# Shaping a nanobody against a Bacteroidota ferredoxin

The target is a ferredoxin from Bacteroidota, possibly a single domain of the full protein. Ferredoxins are iron-sulfur proteins that carry electrons. The site is a stretch of helix and the loops around it, where greasy side chains lie among charged and polar ones.

Target sequence: MINITIIDQDNNEHKIELDENCGLNLMEVCKTNDIDVEGVCGGMALCATCHCLVESNHKLEKKQDAEIAMLNQCFNLEKNSRLSCQIQVSKEIDGLNIRLIGDY

The binder is a 118-residue nanobody, which meets the site with its loops CDR1, CDR2 and CDR3.

Starting sequence: QVKLEESGGGLVQAGGSLRLSCAASGSIFTLLEMGWFRQAPGKEREFVADIRGIRGITYYADSVKGRFTIYRDNYKNTVYLQMNSLKPEDTAVYYCNAYDFADEEDYWGQGTQVTVSS

Predicted starting complex, target first:
């Protein structure tokens, strides 16, 4: 079991315990925990609504070209920006803190 | 490896203008943020301005808002800092910064001196 923290767009903190082998990405974790991931994007592709900030000090898997291209189009891009749909649940993310932004 | 080449610094009287340039080479596709920091003698390096993403969203330190303008030429992979209404307090070494999103590293130029005389 691992623990992660998700801060939603209303600044509410969600502490979630997960099976590290559940096979979900973090966007799917949000949906299964009823955390609102509806961004300001209004009907844009699901990955565009996945924009989050990694606020903990983890070495995540390298971004693929598609993720970089999508992030490059975001309005609120920060150095610690990732797409939550590109972060897989694994032992390596135990203690992860993310903040949902929900760009389009 | 990203390489940054700065130019445009110099000596100017208060109220004057300068334009700094920073040309980037290397892996340009992964550059998501370019900007400027400055460091005066005996002070910590401070943020001045940056420009982010393909949409070119700009951010400024409060101390330079309305006087400095950051913009870029994507064809030349060059970021500019137009500095107007310069004050002696703007005297510093100005460093170009670029963040490479793929390797998650900051790259810095060598710095260019800007000196504003009263």
């Amino acid at each position: 079991m691992i623990n992660i923290t998700i801060i939603d767009q209303d600044n509410n903190e969600h502490k979630i315990e997960l099976d590290e082998n559940c096979g979900l990405n973090l966007m799917e974790v949000c949906k299964t925990n009823d955390i609102d991931v509806e961004g300001v994007c209004g009907g844009m592709a699901l990955c565009a609504t996945c924009h989050c900030l990694v606020e903990s000090n983890h070495k995540l898997e390298k971004k693929q070209d598609a993720e970089i291209a999508m992030l490059n189009q975001c309005f609120n891009l920060e150095k610690n920006s990732r797409l939550s749909c590109q972060i897989q649940v694994s032992k390596e993310i135990d203690g992860l803190n993310i903040r949902l932004i929900g760009d389009y | 490896q990203v390489k940054l080449e700065e130019s445009g610094g110099g000596l100017v009287q208060a109220g004057g203008s300068l334009r700094l340039s920073c040309a980037a080479s290397g892996s340009i596709f992964t550059l998501l943020e370019m900007g400027w920091f400055r460091q005066a003698p005996g002070k910590e390096r401070e943020f001045v301005a940056d420009i982010r993403g393909i949409r070119g969203i700009t951010y400024y330190a409060d101390s330079v808002k309305g006087r400095f303008t950051i913009y870029r030429d994507n064809y030349k992979n060059t970021v500019y800092l137009q500095m107007n209404s310069l004050k002696p307090e703007d005297t510093a070494v100005y460093y170009c910064n670029a963040y490479d999103f793929a390797d998650e590293e900051d790259y810095w130029g060598q710095g260019t001196q800007v000196t504003v005389s009263s």

Residues are numbered sequentially along each chain, without an antibody numbering scheme. All structures and binding outcomes here are computed, and none has been checked by experiment. Each round alters the parent sequence, meaning the best design so far, and is compared with it.

## Round 1

What happens when CDR3 takes the substitution E to Q at position 104? The design ranks far lower. The binder's E104 forms a salt bridge with the target's K63, whereas the variant cannot be placed reliably. Glutamine has nearly the same shape without the charge, which suggests that the charge matters here.

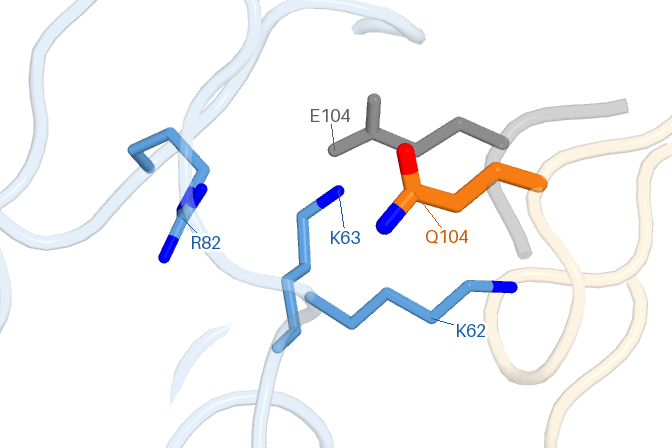
E to Q at position 104 near the target's K62, K63 and R82, with the old side chain gray, the new one orange and target residues blue. Throughout, dashed lines are the polar contacts of just the one model drawn; the text follows the consensus of the predictions, so the two can differ.

## Round 2

How does CDR3 fare with F to Y at position 101 and E to D at position 104? Predicted binding is weaker. In the parent, F101 rests against the target's K63, L71, L77, K79 and S81, and the variant's position is uncertain. One substitution adds a hydroxyl and the other shortens the acid that reaches K63, but this round cannot separate their effects.

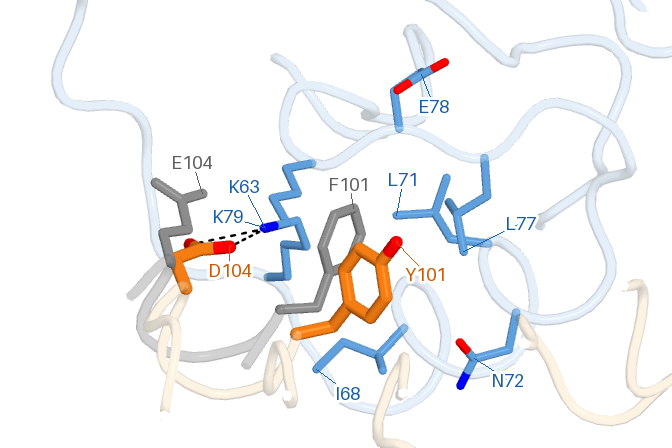
F to Y at position 101 and E to D at position 104, with target residues including K63, L71, L77 and K79.

## Round 3

What comes of I to L at position 57, in CDR2? The variant ranks lower. The binder's I57 lies against the target's F75, and with leucine no dependable arrangement emerges. The two side chains match in size and greasiness, so the fit may depend on where the chain branches.

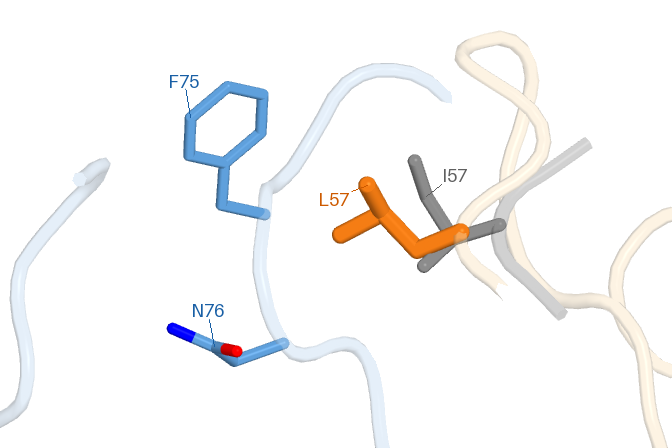
I to L at position 57, beside the target's F75 and N76.

## Round 4

What about G to L at position 53, in CDR2, together with D to L at position 106, in CDR3? The pair ranks lower. The binder's G53 only grazes the target's N72 and L77, while D106 makes a salt bridge with the target's K79. The variant has no trustworthy placement, and either the added bulk or the missing charge could be responsible.

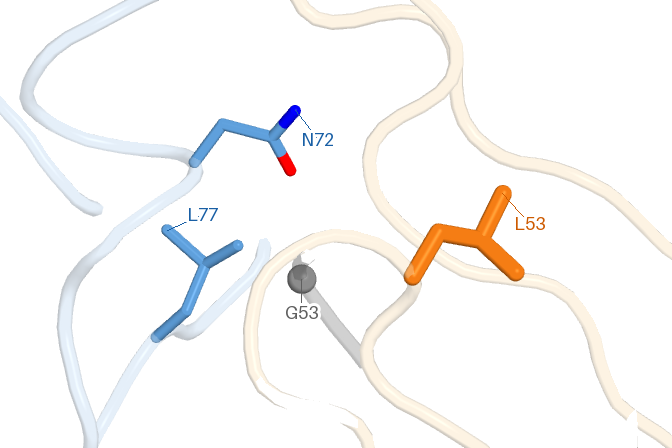
G to L at position 53 near the target's N72 and L77, with the variant laid onto the earlier design's pose.

## Round 5

How does the design respond to R to L at position 55, in CDR2? Its predicted binding weakens. The binder's R55 hydrogen-bonds to the backbone of the target's Q73 and leans on F75. Leucine could in principle cover a ring, but its side chain cannot donate that bond, which may be why the modelled complex becomes uncertain.

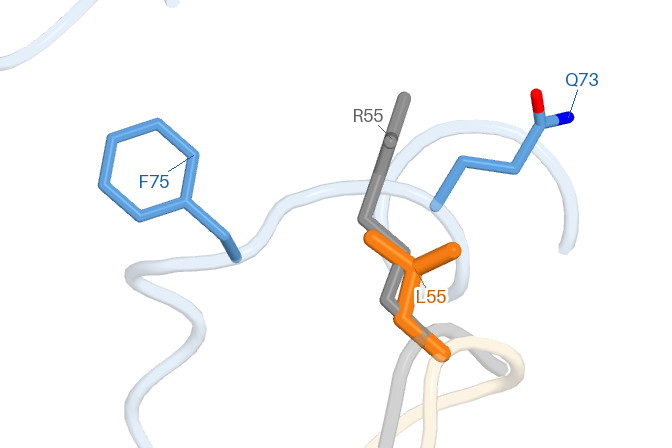
R to L at position 55, with the target's Q73 and F75.

## Round 6

Where does I to N at position 54, also in CDR2, leave the design? It ranks far lower. The binder's I54 hydrogen-bonds through its backbone to the target's N72 and nestles against N72 and Q73. Asparagine has the same backbone atoms, yet the variant finds no clear seat. The branched, nonpolar side chain probably helps hold the loop where those bonds can form.

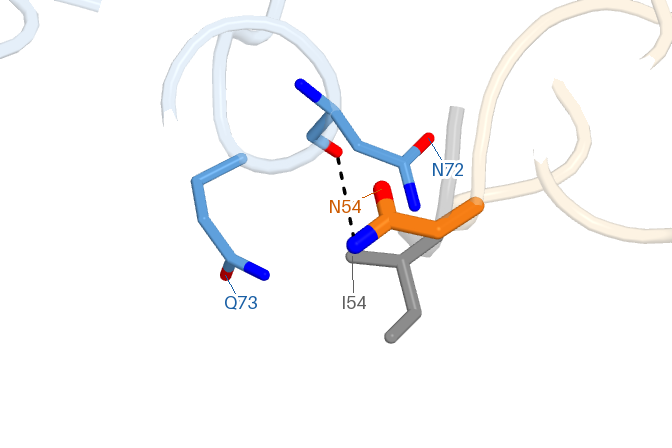
I to N at position 54, next to the target's N72 and Q73.

## Round 7

What does G to Q at position 53 do? The ranking is about the same, and the parent sequence stays. Glycine brushes the target's N72 and L77, while glutamine makes no lasting contact, and the binder shifts.

The binder's I54 loses its hydrogen bonds to the target's N72, but F29 gains one through its backbone. The binder's L32 leaves N72 and meets the target's E78 and K79. These gains and losses appear to balance.

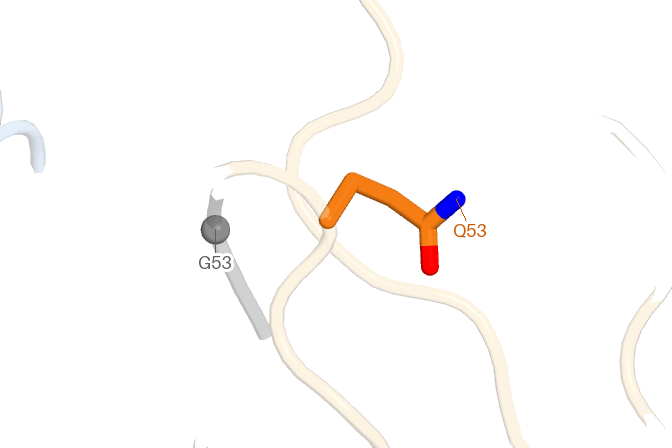
G to Q at position 53, with the old binder laid onto the new pose and no target residue close enough to draw.

## Round 8

What happens with F to Y at position 101 alone? Predicted binding is weaker, and the binder's placement is in doubt. The parent's ring sits among the target's L71, L77 and neighboring lysines, where an added hydroxyl may be crowded or lack a partner. This substitution is enough to lower the rank, so round 2 gives no separate verdict on aspartate at position 104.

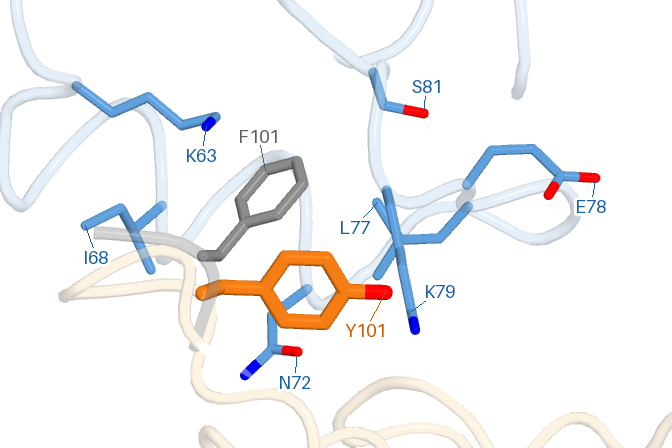
F to Y at position 101, among target residues including K63, L77, K79 and S81.

## Round 9

How do R to K at position 52, in CDR2, and Y to I at position 99, in CDR3, work out together? The design ranks lower. The binder's R52 forms a salt bridge with the target's E78 and a hydrogen bond to the backbone of L77. Its Y99 lies along the target's K79 and bonds to that residue's backbone.

The variant cannot be positioned with confidence. Lysine lacks arginine's forked tip and isoleucine lacks a ring, and either loss might matter.

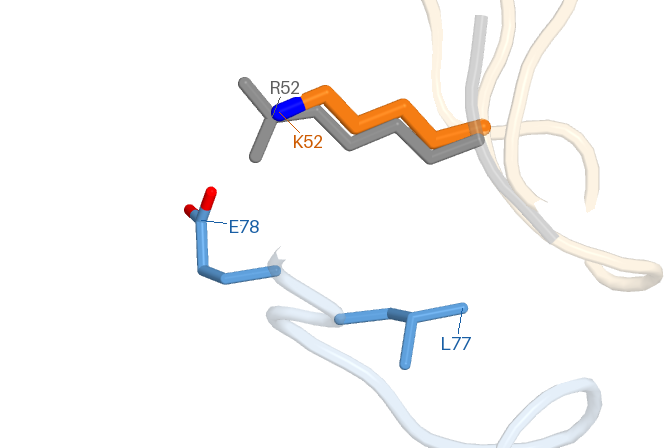
R to K at position 52, facing the target's L77 and E78.

## Round 10

What follows from L to S at position 31, in CDR1? The variant ranks lower and has no reliable placement. The binder's L31 makes no persistent contact with the target, so contacts do not explain this result. It may help support the loop's shape.

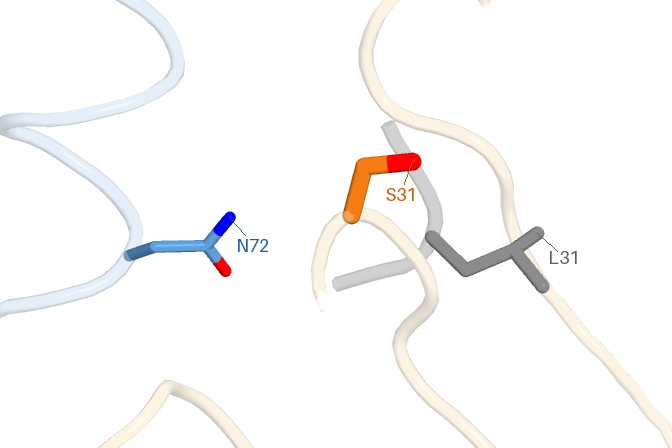
L to S at position 31, with the target's N72.

## Round 11

And what of L to F at position 31 combined with F to Y at position 101? Predicted binding is weaker, with the complex poorly defined. The binder's L31 has no stable target contact to lose, but F101 fills the patch around the target's L77. Since tyrosine there already lowers the rank, we learn only that phenylalanine at position 31 does not rescue it.

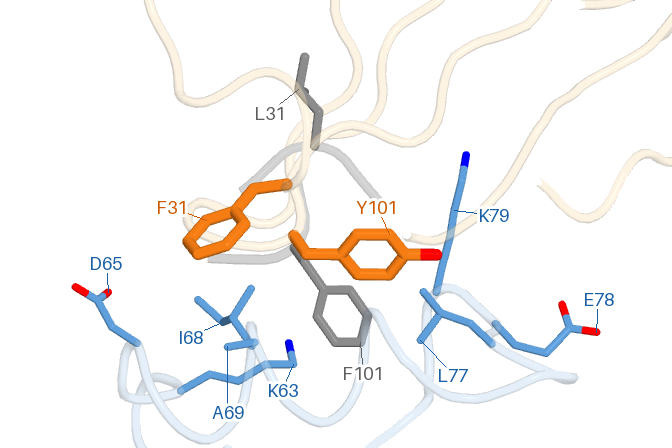
L to F at position 31 and F to Y at position 101, with target residues including I68, A69, L77 and K79.

## Round 12

What is the effect of F to K at position 29, in CDR1? The design ranks higher and becomes the parent sequence. The binder's F29 rests on the target's I68 and A69, whereas K29 holds no regular contact, and the binder's F101 also comes away from the target's K63.

Lost contacts do not account for the gain. Perhaps this spot is exposed enough to suit a flexible, charged side chain better than a ring.

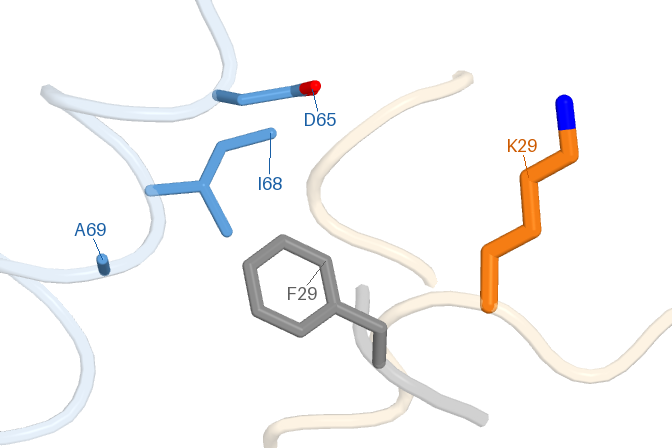
F to K at position 29, near the target's D65, I68 and A69.

## Round 13

How does the parent take Y to K at position 99? It ranks far lower with this change. The binder's Y99 lies against the target's K79, and the variant has no convincing placement. A ring can shelter the hydrocarbon stem of a lysine, while a second lysine would probably repel it.

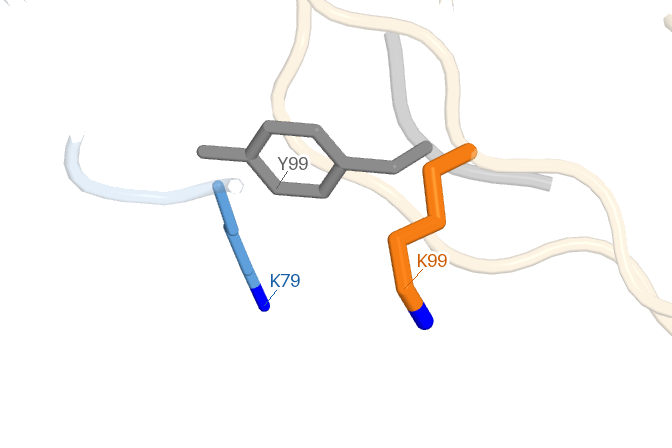
Y to K at position 99, beside the target's K79.

## Round 14

What about Y to F at position 99? Predicted binding is essentially unchanged, and the parent keeps its tyrosine. Phenylalanine lies against the target's K79 just as tyrosine does. Taken with round 13, this suggests that the ring is useful and the hydroxyl dispensable.

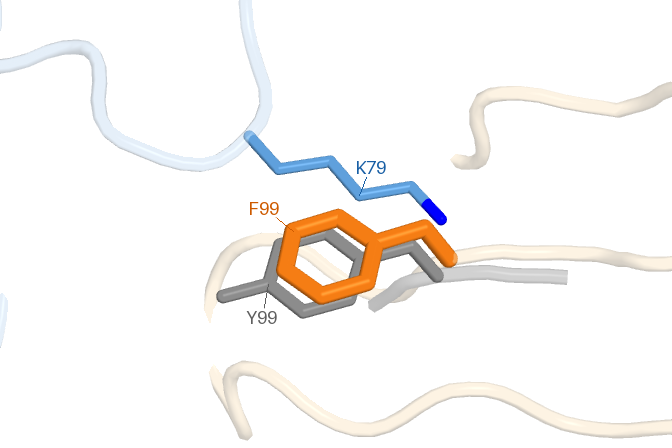
Y to F at position 99, with the target's K79.

## Round 15

What results from L to S at position 32, in CDR1, plus R to E at position 55? The combination ranks lower, and its placement is unresolved. Serine removes much of the side chain that touches the target's N72 and L77. Glutamate reverses the charge of the residue that bonds to the target's Q73 backbone and covers F75. Both are plausible costs, and neither is isolated.

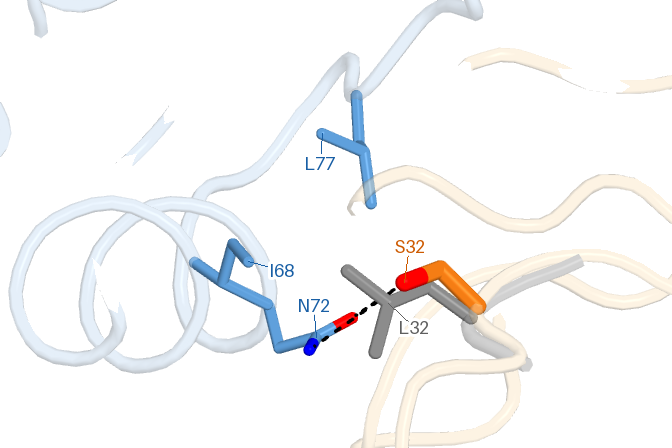
L to S at position 32, near the target's I68, N72 and L77.

## Round 16

How do E to F at position 33, in CDR1, and D to N at position 100, in CDR3, compare with the parent? Predicted binding is stronger, and both are carried forward. The binder's E33 touches only the target's K79, while F33 spreads across L77, E78 and K79. Position 100 has no enduring target contact before or after. The binder's F101 gains the target's K63 and L71 and lets go of E78.

Covering L77 and removing an acid near E78 could both help, but the credit cannot be divided between the substitutions.

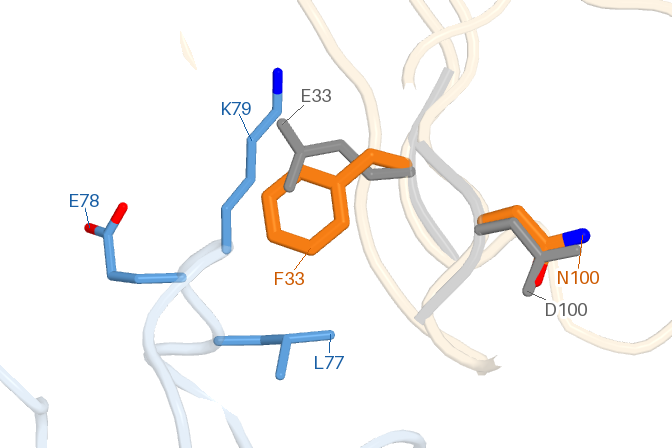
E to F at position 33 and D to N at position 100, with the target's L77, E78 and K79.

## Round 17

What does E to W at position 104 bring? The variant ranks lower. The salt bridge to the target's K63 is gone, and tryptophan only skims the target's L60, E61, K62 and K63. The binder's T30 and L32 gain contact with the target's I68, and L32 with L71, but this apparently does not make up for the charge pair.

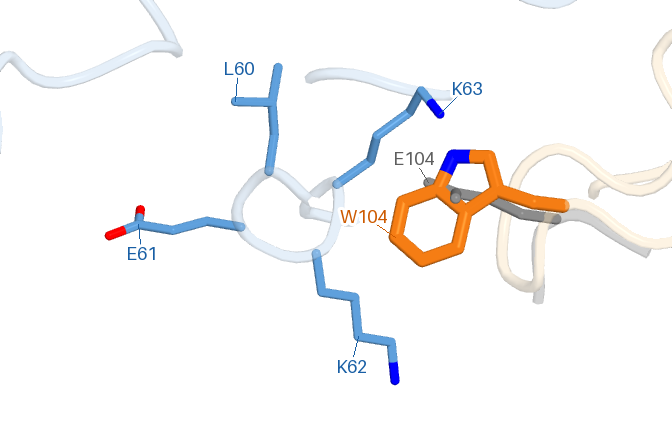
E to W at position 104, alongside the target's L60, E61, K62 and K63.

## Round 18

How does F to Y at position 33 turn out? The design ranks about level, so the parent stands. Either ring touches the target's L77, E78 and K79. The binder's Y99 gains a hydrogen bond to the K79 backbone and F101 reaches E78, while L32 leaves the target's L77 and I54 loses part of its hold on N72. The exchange seems roughly even.

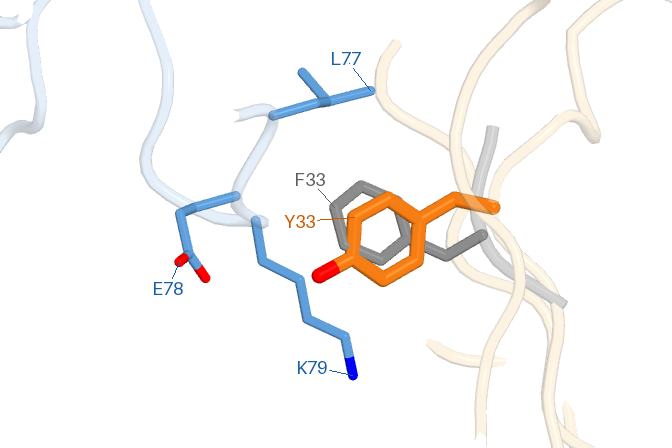
F to Y at position 33, against the target's L77, E78 and K79.

## Round 19

What happens with F to L at position 33? The design ranks higher, and leucine is kept. It touches only the target's L77, giving up the ring's contacts with E78 and K79, and the binder's F101 no longer lies against the target's K63. Meanwhile the binder's T30 and L32 reach the target's I68, and L32 also meets L71.

The smaller side chain may let CDR1 settle against the helix. Round 17 gains those same contacts, but here they come with the salt bridge at position 104 intact.

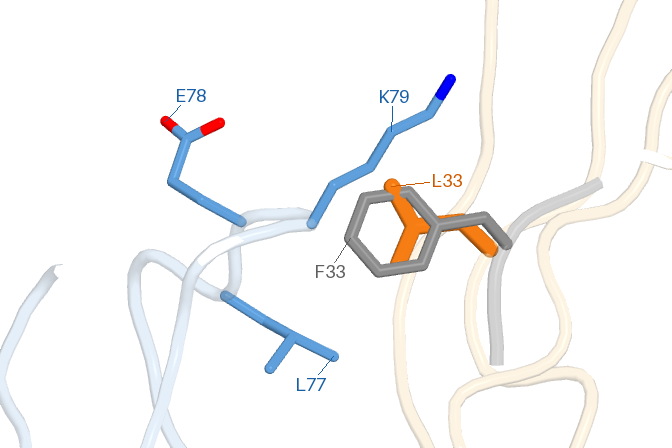
F to L at position 33, with the target's L77, E78 and K79.

## The best design

The design from round 19 is the best overall. It ranks far higher than the start, and its interface is predicted with confidence. It carries F to K at position 29, E to L at position 33 and D to N at position 100.

Final sequence: QVKLEESGGGLVQAGGSLRLSCAASGSIKTLLLMGWFRQAPGKEREFVADIRGIRGITYYADSVKGRFTIYRDNYKNTVYLQMNSLKPEDTAVYYCNAYNFADEEDYWGQGTQVTVSS

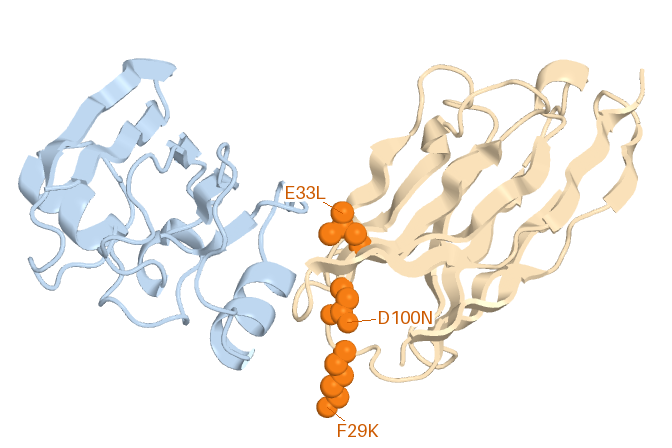
The whole final complex, with the target pale blue, the binder pale orange and side chains that differ from the start shown as orange spheres.

## What this target wants

The predictions favor nonpolar cover around the target's I68, L71 and L77. The binder's L32 spans this patch, helped by T30, L33 and F101. Leucine outranks phenylalanine at position 33, and phenylalanine outranks tyrosine at position 101.

Along the target's N72, Q73 and F75, they favor the original CDR2: branched I54 with its backbone hydrogen bonds, R55 reaching the Q73 backbone, and I57 against the F75 ring.

Around these contacts, they favor complementary charges. The binder's E104 pairs with the target's K63, D106 with K79, and R52 with E78, although only position 104 is tested alone. Either tyrosine or phenylalanine serves at binder position 99, against K79.

The binder substitutions most clearly to avoid are glutamine at 104, asparagine at 54 and lysine at 99. Tryptophan at 104, leucine at 55 or 57, and serine at 31 also weaken predicted binding. Contacts alone are an incomplete guide, since the predictions prefer lysine at position 29 and leucine at position 33 to rings that touch more of the target.